# Side-chain swaps in a nanobody against a Flavobacteriales sorting domain-containing protein

The target was a secretion system C-terminal sorting domain-containing protein from a Flavobacteriales bacterium, possibly a single domain of it.

Target sequence: MIIQPTMLNTSSAIEIQIQENSGTMVIKYNPQTDRTIYDLCDLNGRVIQTGPIHQEETVLDISSLSARKYVMLIVDGDRVISQRVTLAA

Starting nanobody, numbered sequentially like the target: QVQLVESGGGLVQSGDSLRLSCTASGRGDIILIMGWYRQAPGKRRELVADILIWGRTNYADSVKGRFTISRDNTKDTVYLQMNSLKPEDTAVYYCNALELETLPRYWGKGTQVTVSS

Here is the predicted structure of the unmutated complex.
Amino acid sequence: MIIQPTMLNTSSAIEIQIQENSGTMVIKYNPQTDRTIYDLCDLNGRVIQTGPIHQEETVLDISSLSARKYVMLIVDGDRVISQRVTLAA
Amino acid sequence: QVQLVESGGGLVQSGDSLRLSCTASGRGDIILIMGWYRQAPGKRRELVADILIWGRTNYADSVKGRFTISRDNTKDTVYLQMNSLKPEDTAVYYCNALELETLPRYWGKGTQVTVSS
């Protein structure tokens, strides 16, 4: 069951898990279209990593990213989900 | 706080064009996304188009090829060029903005677009 509680967005709930020891990030999101993508943005708004979301878990290599704040966007058809992501040192 | 002011709505005939604009004021951070949603009577509010600060765009399938979103970051203004309007495009169009760091969303009061046959 995907619960979308807020705003005008009807999108699924999202969970982001950071595995700092392995330098990976796991996006837990069940895509509703076959054209779903993620955009990981820096605080200047620049997309620094992007890729498809095909299944409930998507694994990103973040080992080269600096310890700072980012924004994750998920674009799933007409749904846009945004969430803050903070990478600790 | 961001205030959004829309303009450009009106009554037009099927096949006509309209251009909406929306200017943001009072931002405290980069506006990551600006865009347009619409709501027709009895229907849910739906995304029409949005645009990220560096230009990535997203469109609803129902408007692809007819509508074009653009933004002028020096004016914090987003535009929606609506060509080949149909009666089905009749709705209140709402400007939307998402500020970057804390991700607050802001909404305009909306502008009516009415397309008669």

All structures and binding outcomes here were computed, not measured.

## L100M, E101G and R105N

With these three CDR3 swaps, the mutant ranked far worse than the starting design. Binder Leu100 had rested against target Leu43, Asn44 and Val71, Glu101 had formed a salt bridge with target Lys69, and Arg105 had grazed target Val80. Glycine cannot keep that bridge, but the mutant could not be placed reliably, and no single swap could be blamed.

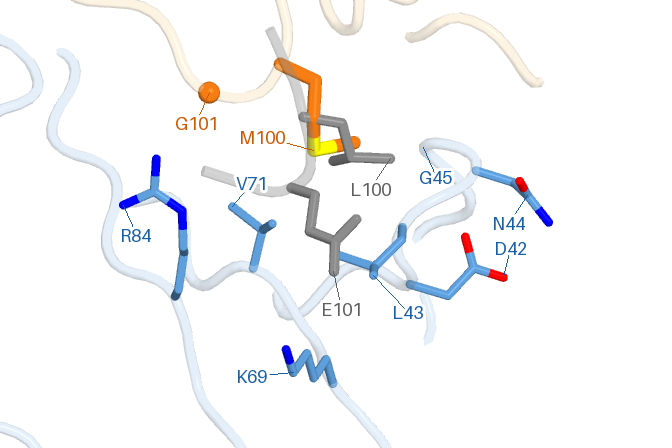
L100M and E101G near target Leu43, Lys69 and Val71, with old side chains gray, new ones orange and target residues blue. Here and below, any dashes link polar atoms that lie close in one sampled model; the text follows the consensus of the predictions, so the two can differ.

## D50Y, R56T and R105I

Predicted binding was far weaker after D50Y and R56T in CDR2 and R105I in CDR3. Binder Asp50 and Arg105 had only brushed target Val80, whereas Arg56 had paired with target Asp39. Short, neutral threonine cannot replace that salt bridge, a plausible cost, although the model gave no dependable complex to inspect.

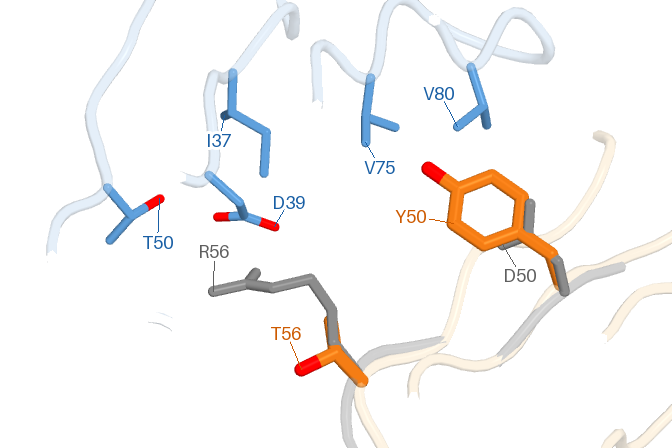
R56T and D50Y, superimposed near target Asp39 and Val80.

## L98I and T102H

This CDR3 mutant ranked worse. Binder Ile98 lost leucine's faint contact with target Ser82, while His102 skimmed target Arg84 as threonine had. Binder Arg105 even gained a hydrogen bond to the backbone of target Val80, so the contacts did not explain the decline.

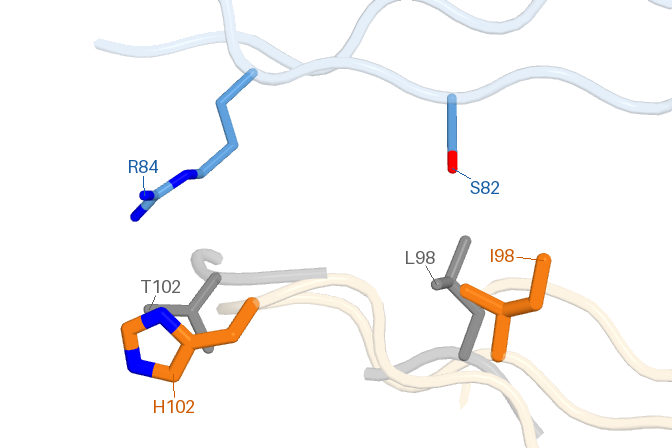
T102H and L98I beside target Ser82 and Arg84.

## I33V, D50L and R105N

Predicted binding became far stronger with I33V in CDR1, D50L in CDR2 and R105N in CDR3, and this mutant became the incumbent. Where binder Asp50 had hardly reached target Val80, leucine settled against both Val75 and Val80. Replacing a carboxylate beside these nonpolar strand residues probably helped, though that swap was not isolated.

Binder Val33 kept the contact with target Leu73, and Asn105 made no lasting contact. Binder Leu32 moved from target Leu73 to Cys41. In the framework, Leu47 gained a backbone hydrogen bond to target Asp78, although Glu46 came near that same negative charge.

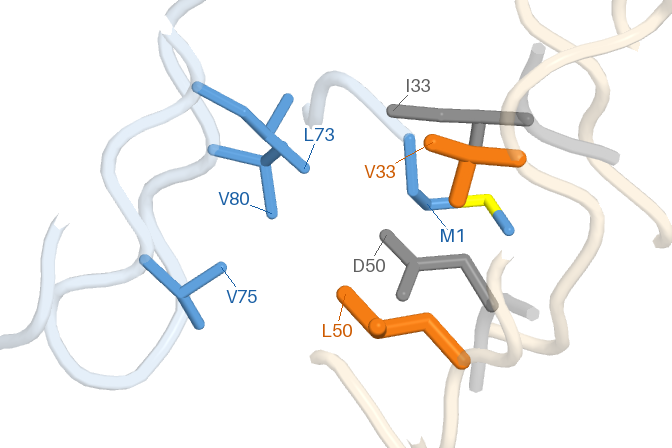
I33V and D50L with target Leu73, Val75 and Val80.

## L100M

On its own, L100M left the ranking essentially unchanged, and the incumbent was retained. Methionine, similarly nonpolar but more flexible, covered target Leu43 and Val71 as leucine had. Binder Leu32 lost its contact with target Cys41, and Arg56 a hydrogen bond to target Thr50, without evident net cost.

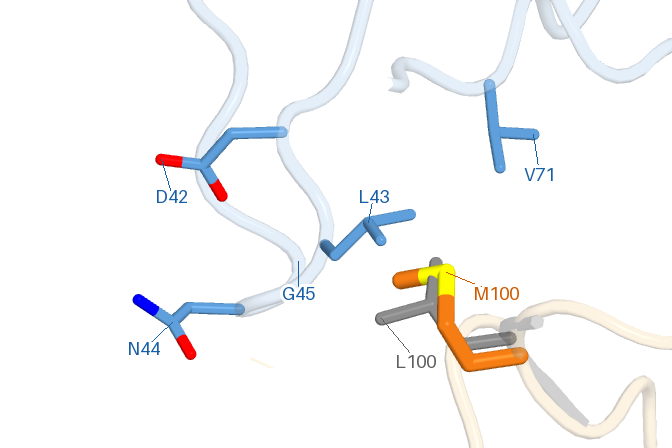
L100M next to target Leu43 and Val71.

## I53S, W54Y and N105Q

Combining I53S and W54Y in CDR2 with N105Q in CDR3 weakened predicted binding. Binder Ile53 and Trp54 had covered a target loop: both lay against Gly45, and the tryptophan also met Arg46 and hydrogen-bonded to the Asn44 backbone. Ser53 scarcely reached Gly45, while Tyr54 turned to target Asp39 and Val47. Gln105 stayed unengaged, and the framework hydrogen bond to target Asp78 disappeared. Poorer coverage of the loop may have contributed.

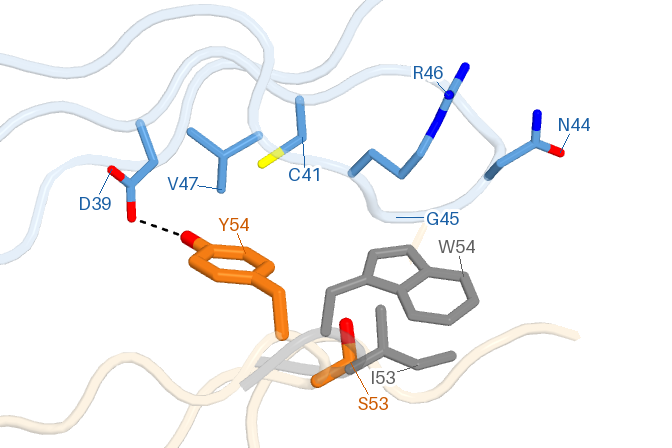
W54Y and I53S among target Asp39, Asn44, Gly45 and Val47.

## L103Y

The single CDR3 swap L103Y ranked worse. Binder Leu103 had nestled against target Val71 and the strand residues Ser82, Gln83 and Arg84. Tyrosine gave up these partners for target Thr10, suggesting that the larger ring did not fit the leucine's site.

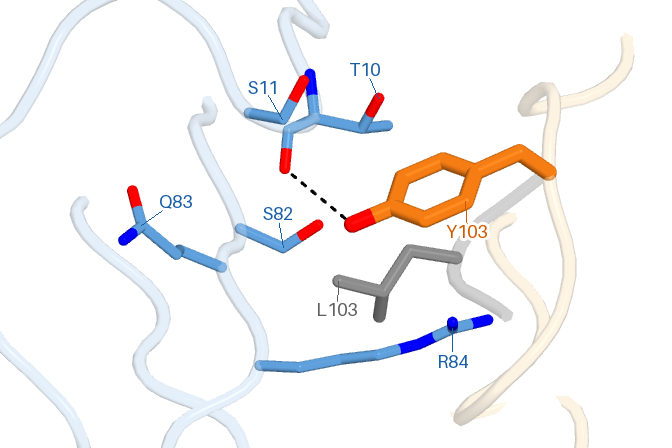
L103Y in superposition, with target Thr10, Ser82, Gln83 and Arg84.

## V33R and W54N

A far worse ranking followed V33R in CDR1 and W54N in CDR2. The nanobody adopted a different binding orientation, in which Arg33 lost valine's contact with target Leu73. Binder Asn54 left the target's Asn44–Arg46 loop, hydrogen-bonding to Asp39 and touching Leu73 instead. A charge beside a nonpolar strand and removal of the broad indole could each have unsettled the original arrangement.

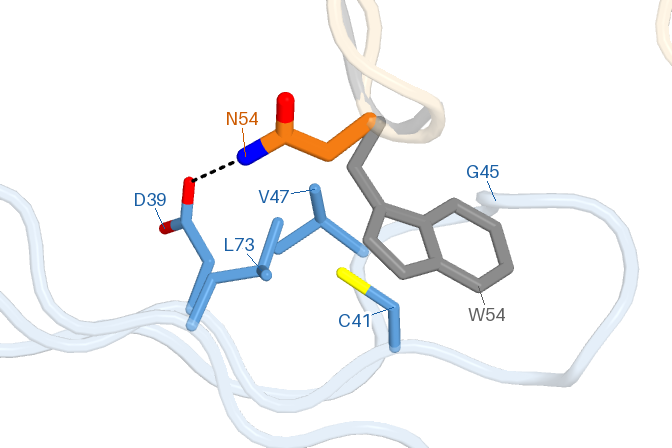
W54N in superposition, with target Asp39, Gly45 and Leu73.

## L32M and N58H

Predicted binding was weaker with L32M in CDR1 and N58H in CDR2. Binder Met32 kept target Cys41 but exchanged Gly45 for Val71. His58 pressed against target Ile37 and Val75, which asparagine had only grazed, and hydrogen-bonded to Asp39. These additions evidently did not suffice, and the loss at Gly45 was only a possible explanation.

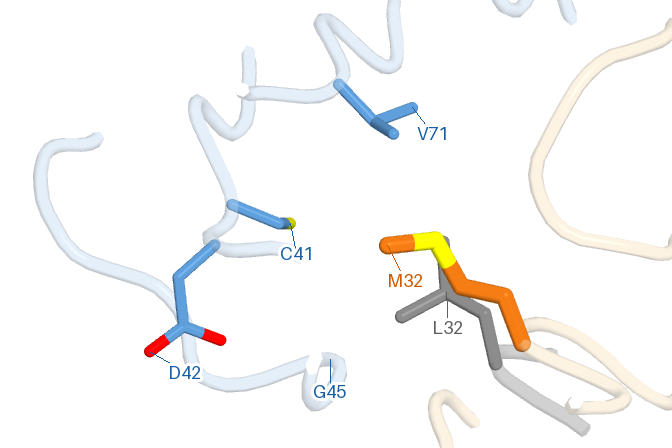
L32M near target Cys41, Gly45 and Val71.

## V33Y, L50V and L100F

This mutant, with a swap in each CDR, ranked far worse. Binder Tyr33 reached target Val80 as well as Leu73, and Phe100 retained target Leu43 and Val71, but the shorter Val50 lost target Val75 and most of its hold on Val80. The nanobody shifted, separating its Leu103 from target Val71 and breaking the framework hydrogen bond to target Asp78. The added rings may have displaced it just as position 50 lost reach.

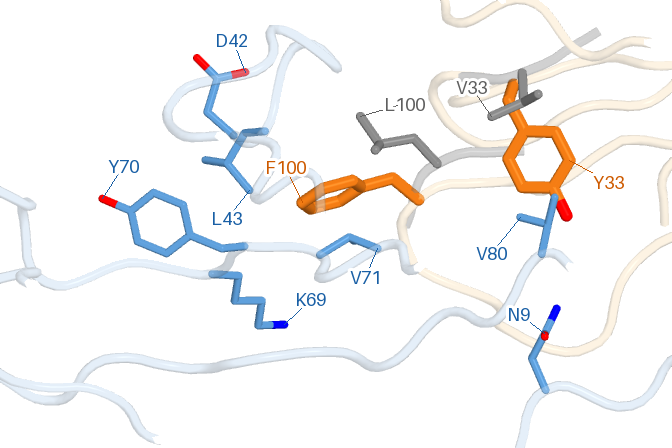
L100F and V33Y with target Leu43, Val71 and Val80.

## G35E, T102D and L103G

G35E in CDR1, together with T102D and L103G in CDR3, made predicted binding far weaker. No trustworthy complex emerged. Binder Gly35 and Thr102 had lacked persistent contacts, whereas Leu103 had covered target Val71 and Ser82–Arg84. Removing its side chain was a likely cost, though the new acidic residues may also have disturbed the nanobody.

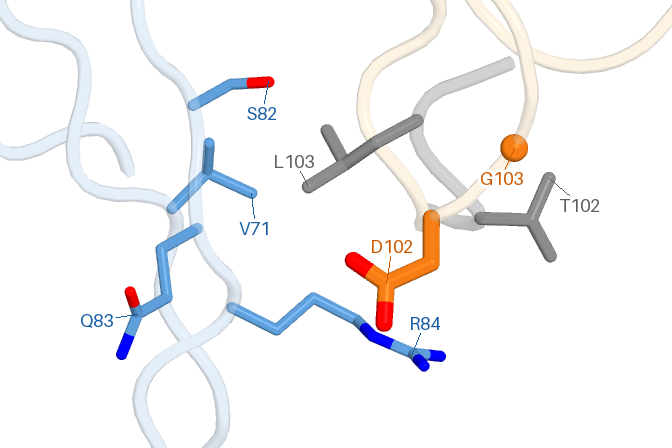
L103G and T102D, superimposed near target Val71, Ser82 and Arg84.

## L32Y

L32Y alone ranked far worse. In CDR1, leucine had fitted against target Cys41 and Gly45. Tyrosine kept Gly45, reached target Leu43 and Val71, and hydrogen-bonded to the Leu43 backbone. However, the nanobody shifted, and its Leu50 lost target Val75 while its Leu47 lost the bond to target Asp78. The ring apparently gained local contacts at the expense of distant ones.

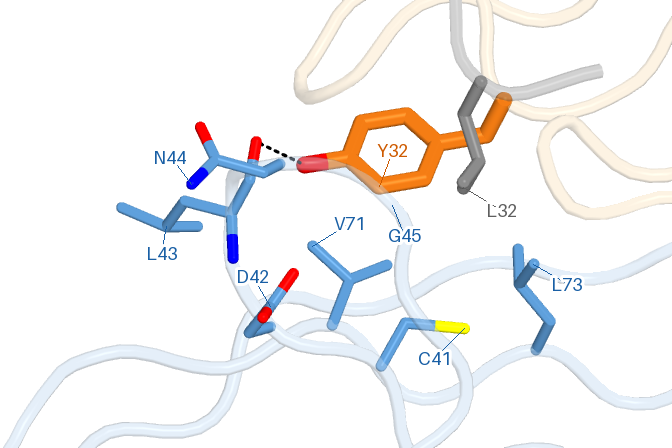
L32Y amid target Cys41, Leu43, Gly45 and Val71.

## I30L, L52I and I53S

Predicted binding was far weaker after I30L in CDR1 and L52I and I53S in CDR2. Binder Leu30 still met target Asn44, and Ile52 still met target Leu73. Ser53 replaced nonpolar contact with a hydrogen bond to the backbone of target Gly45, and binder Glu101 and Thr102 gained backbone hydrogen bonds to target Arg84. The contacts did not account for so large a decline, although both mutants containing Ser53 had fared poorly.

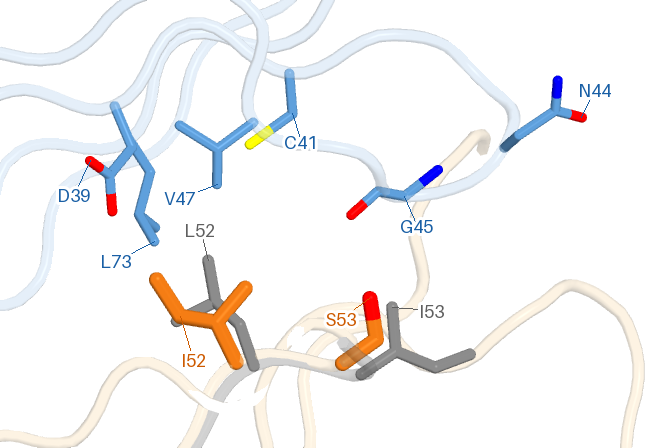
L52I and I53S beside target Gly45 and Leu73.

## N105R

Restoring arginine with N105R strengthened predicted binding, and the mutant became the incumbent. Asparagine at this CDR3 position had made no sustained contact. The longer arginine lay along target Val80 and hydrogen-bonded to its backbone, apparently outweighing binder Leu32's lost contact with target Cys41. The earlier large gain had therefore probably come from I33V, D50L or both, despite R105N.

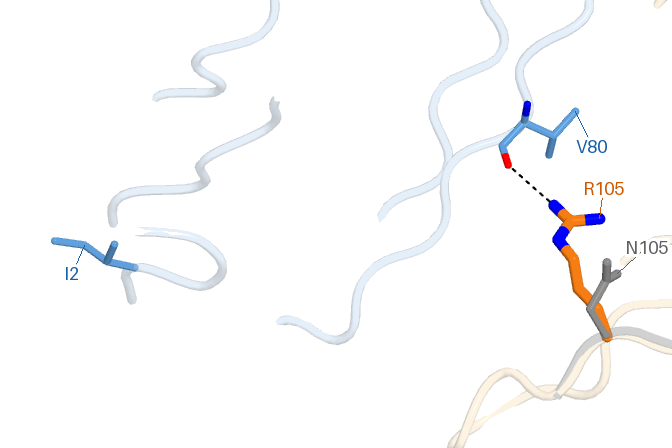
N105R with target Ile2 and Val80.

## L100M and E101G

This CDR3 pair ranked better and was carried forward. Binder Met100 kept target Leu43 and Val71 but lost Asn44, while Gly101, like the glutamate before it, only skimmed target Arg84. The contacts showed no obvious gain. Because L100M alone had been neutral, glycine may have helped by letting the loop relax.

Both swaps had also appeared in the first mutant, which ranked far worse. That mutant lacked Val33, Leu50 and Arg105, and its parent's Glu101 had a salt bridge with target Lys69 to lose, which was no longer the case here.

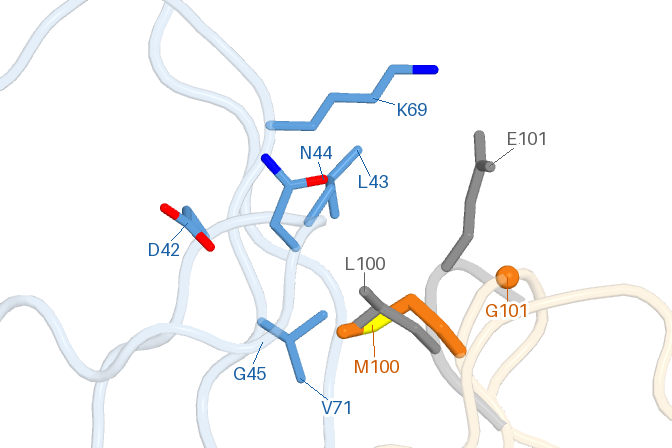
L100M and E101G near target Leu43, Lys69 and Val71.

## R56M and L98V

With R56M in CDR2 and L98V in CDR3, the mutant ranked far worse. Its position on the target was uncertain. Binder Arg56 had supplied a salt bridge to target Asp39 and a hydrogen bond to Thr50, interactions methionine cannot reproduce. Binder Leu98 had only brushed target Leu73 and Ser82, making arginine the likelier loss, though neither swap was tested alone.

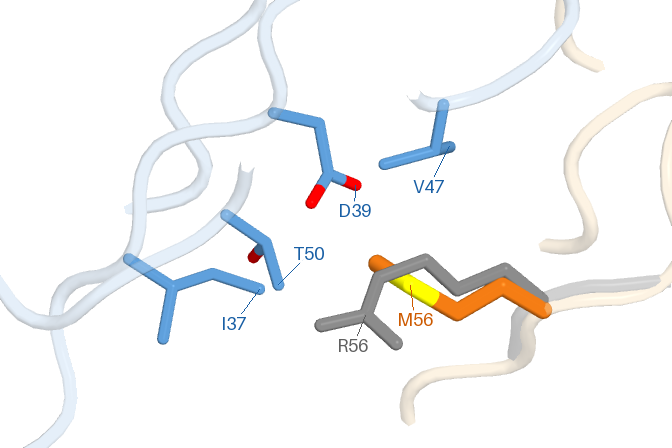
R56M, superimposed near target Asp39 and Thr50.

## L52V

Shortening this CDR2 side chain weakened predicted binding. Binder Leu52 had sat against target Leu73, whereas valine made only glancing contacts with target Asp39, Gly45 and Leu73. It was probably too short to fill the space.

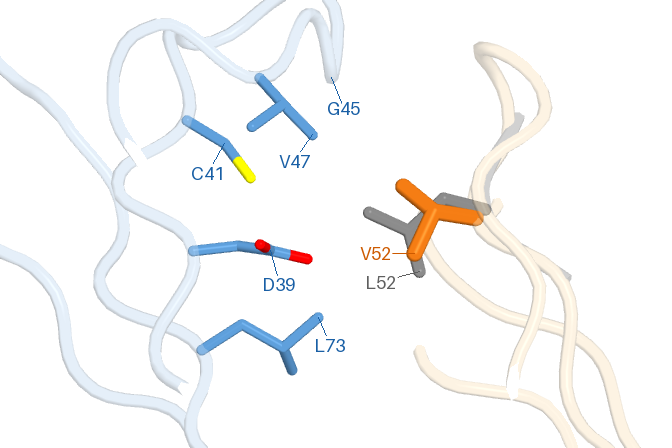
L52V among target Asp39, Gly45 and Leu73.

## L32R, L50N and L98F

These swaps, one per CDR, ranked far worse, and no credible binding arrangement was obtained. Binder Leu32 had rested on target Gly45 and Leu50 on target Val75, while Leu98 had been peripheral. Charged and polar replacements presumably suited the first two sites poorly, but a contribution from the bulky Phe98 could not be excluded.

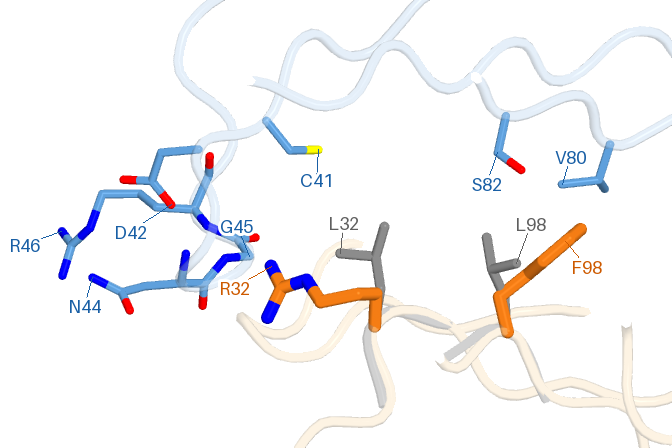
L32R and L98F, superimposed near target Cys41, Gly45 and Ser82.

## L52N

Predicted binding was far weaker with L52N. Asparagine lost the CDR2 contact with target Leu73 and merely grazed target Gly45 and Val47. Although close to leucine in size, it fared worse than valine, suggesting that this position needed nonpolar character as well as reach.

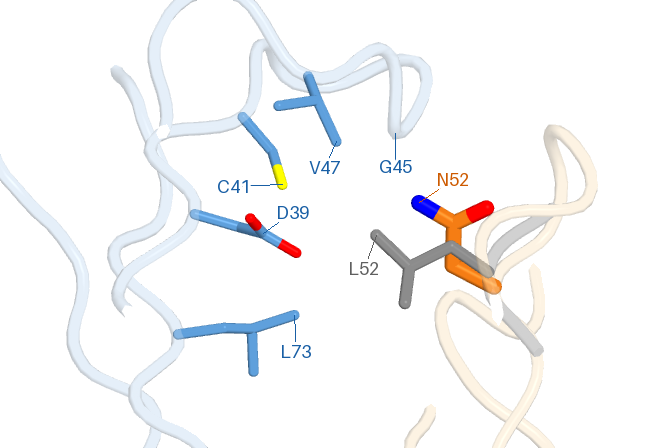
L52N near target Gly45, Val47 and Leu73.

## The resulting design and the target's preferences

The best design carried I33V, D50L, L100M and E101G, with Arg105 restored. It ranked far better than the start, and its interface was predicted with confidence.

Its sequence: QVQLVESGGGLVQSGDSLRLSCTASGRGDIILVMGWYRQAPGKRRELVALILIWGRTNYADSVKGRFTISRDNTKDTVYLQMNSLKPEDTAVYYCNALEMGTLPRYWGKGTQVTVSS

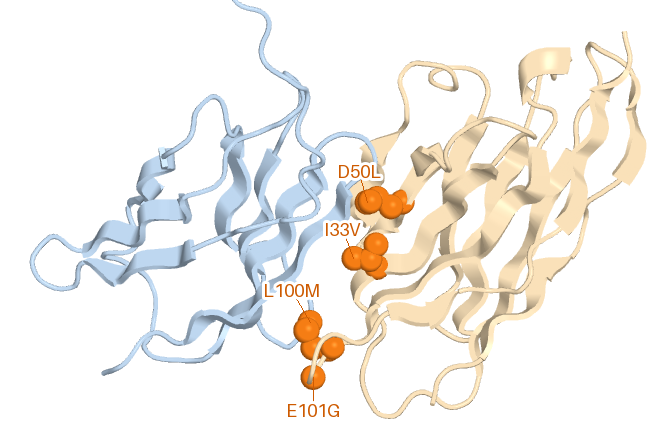
The whole complex, with the target pale blue, the binder pale orange and side chains differing from the start as orange spheres.

The predictions favored aliphatic binder side chains over the target's strands: Val33 and Leu52 against Leu73, Leu50 against Val75, and Leu103 against Val71 and Ser82–Arg84. Binder position 100 accepted leucine or methionine beside target Leu43 and Val71, with glycine next door in the best combination. The target's Asn44–Arg46 loop was best covered by binder Ile30, Leu32, Ile53 and Trp54.

The favored polar contacts came from binder Arg56 to target Asp39 and Thr50, from binder Arg105 to the backbone of target Val80, and from the binder's Leu47 backbone to target Asp78.

Single swaps argued against tyrosine at binder positions 32 and 103, and against a shorter or polar residue at 52. Combined swaps argued more tentatively against losing Trp54 or Arg56, serine at 53, and charged or polar residues at 32, 33 and 50. Extra hydrogen bonds did not rescue predicted binding when the nonpolar fit was disturbed.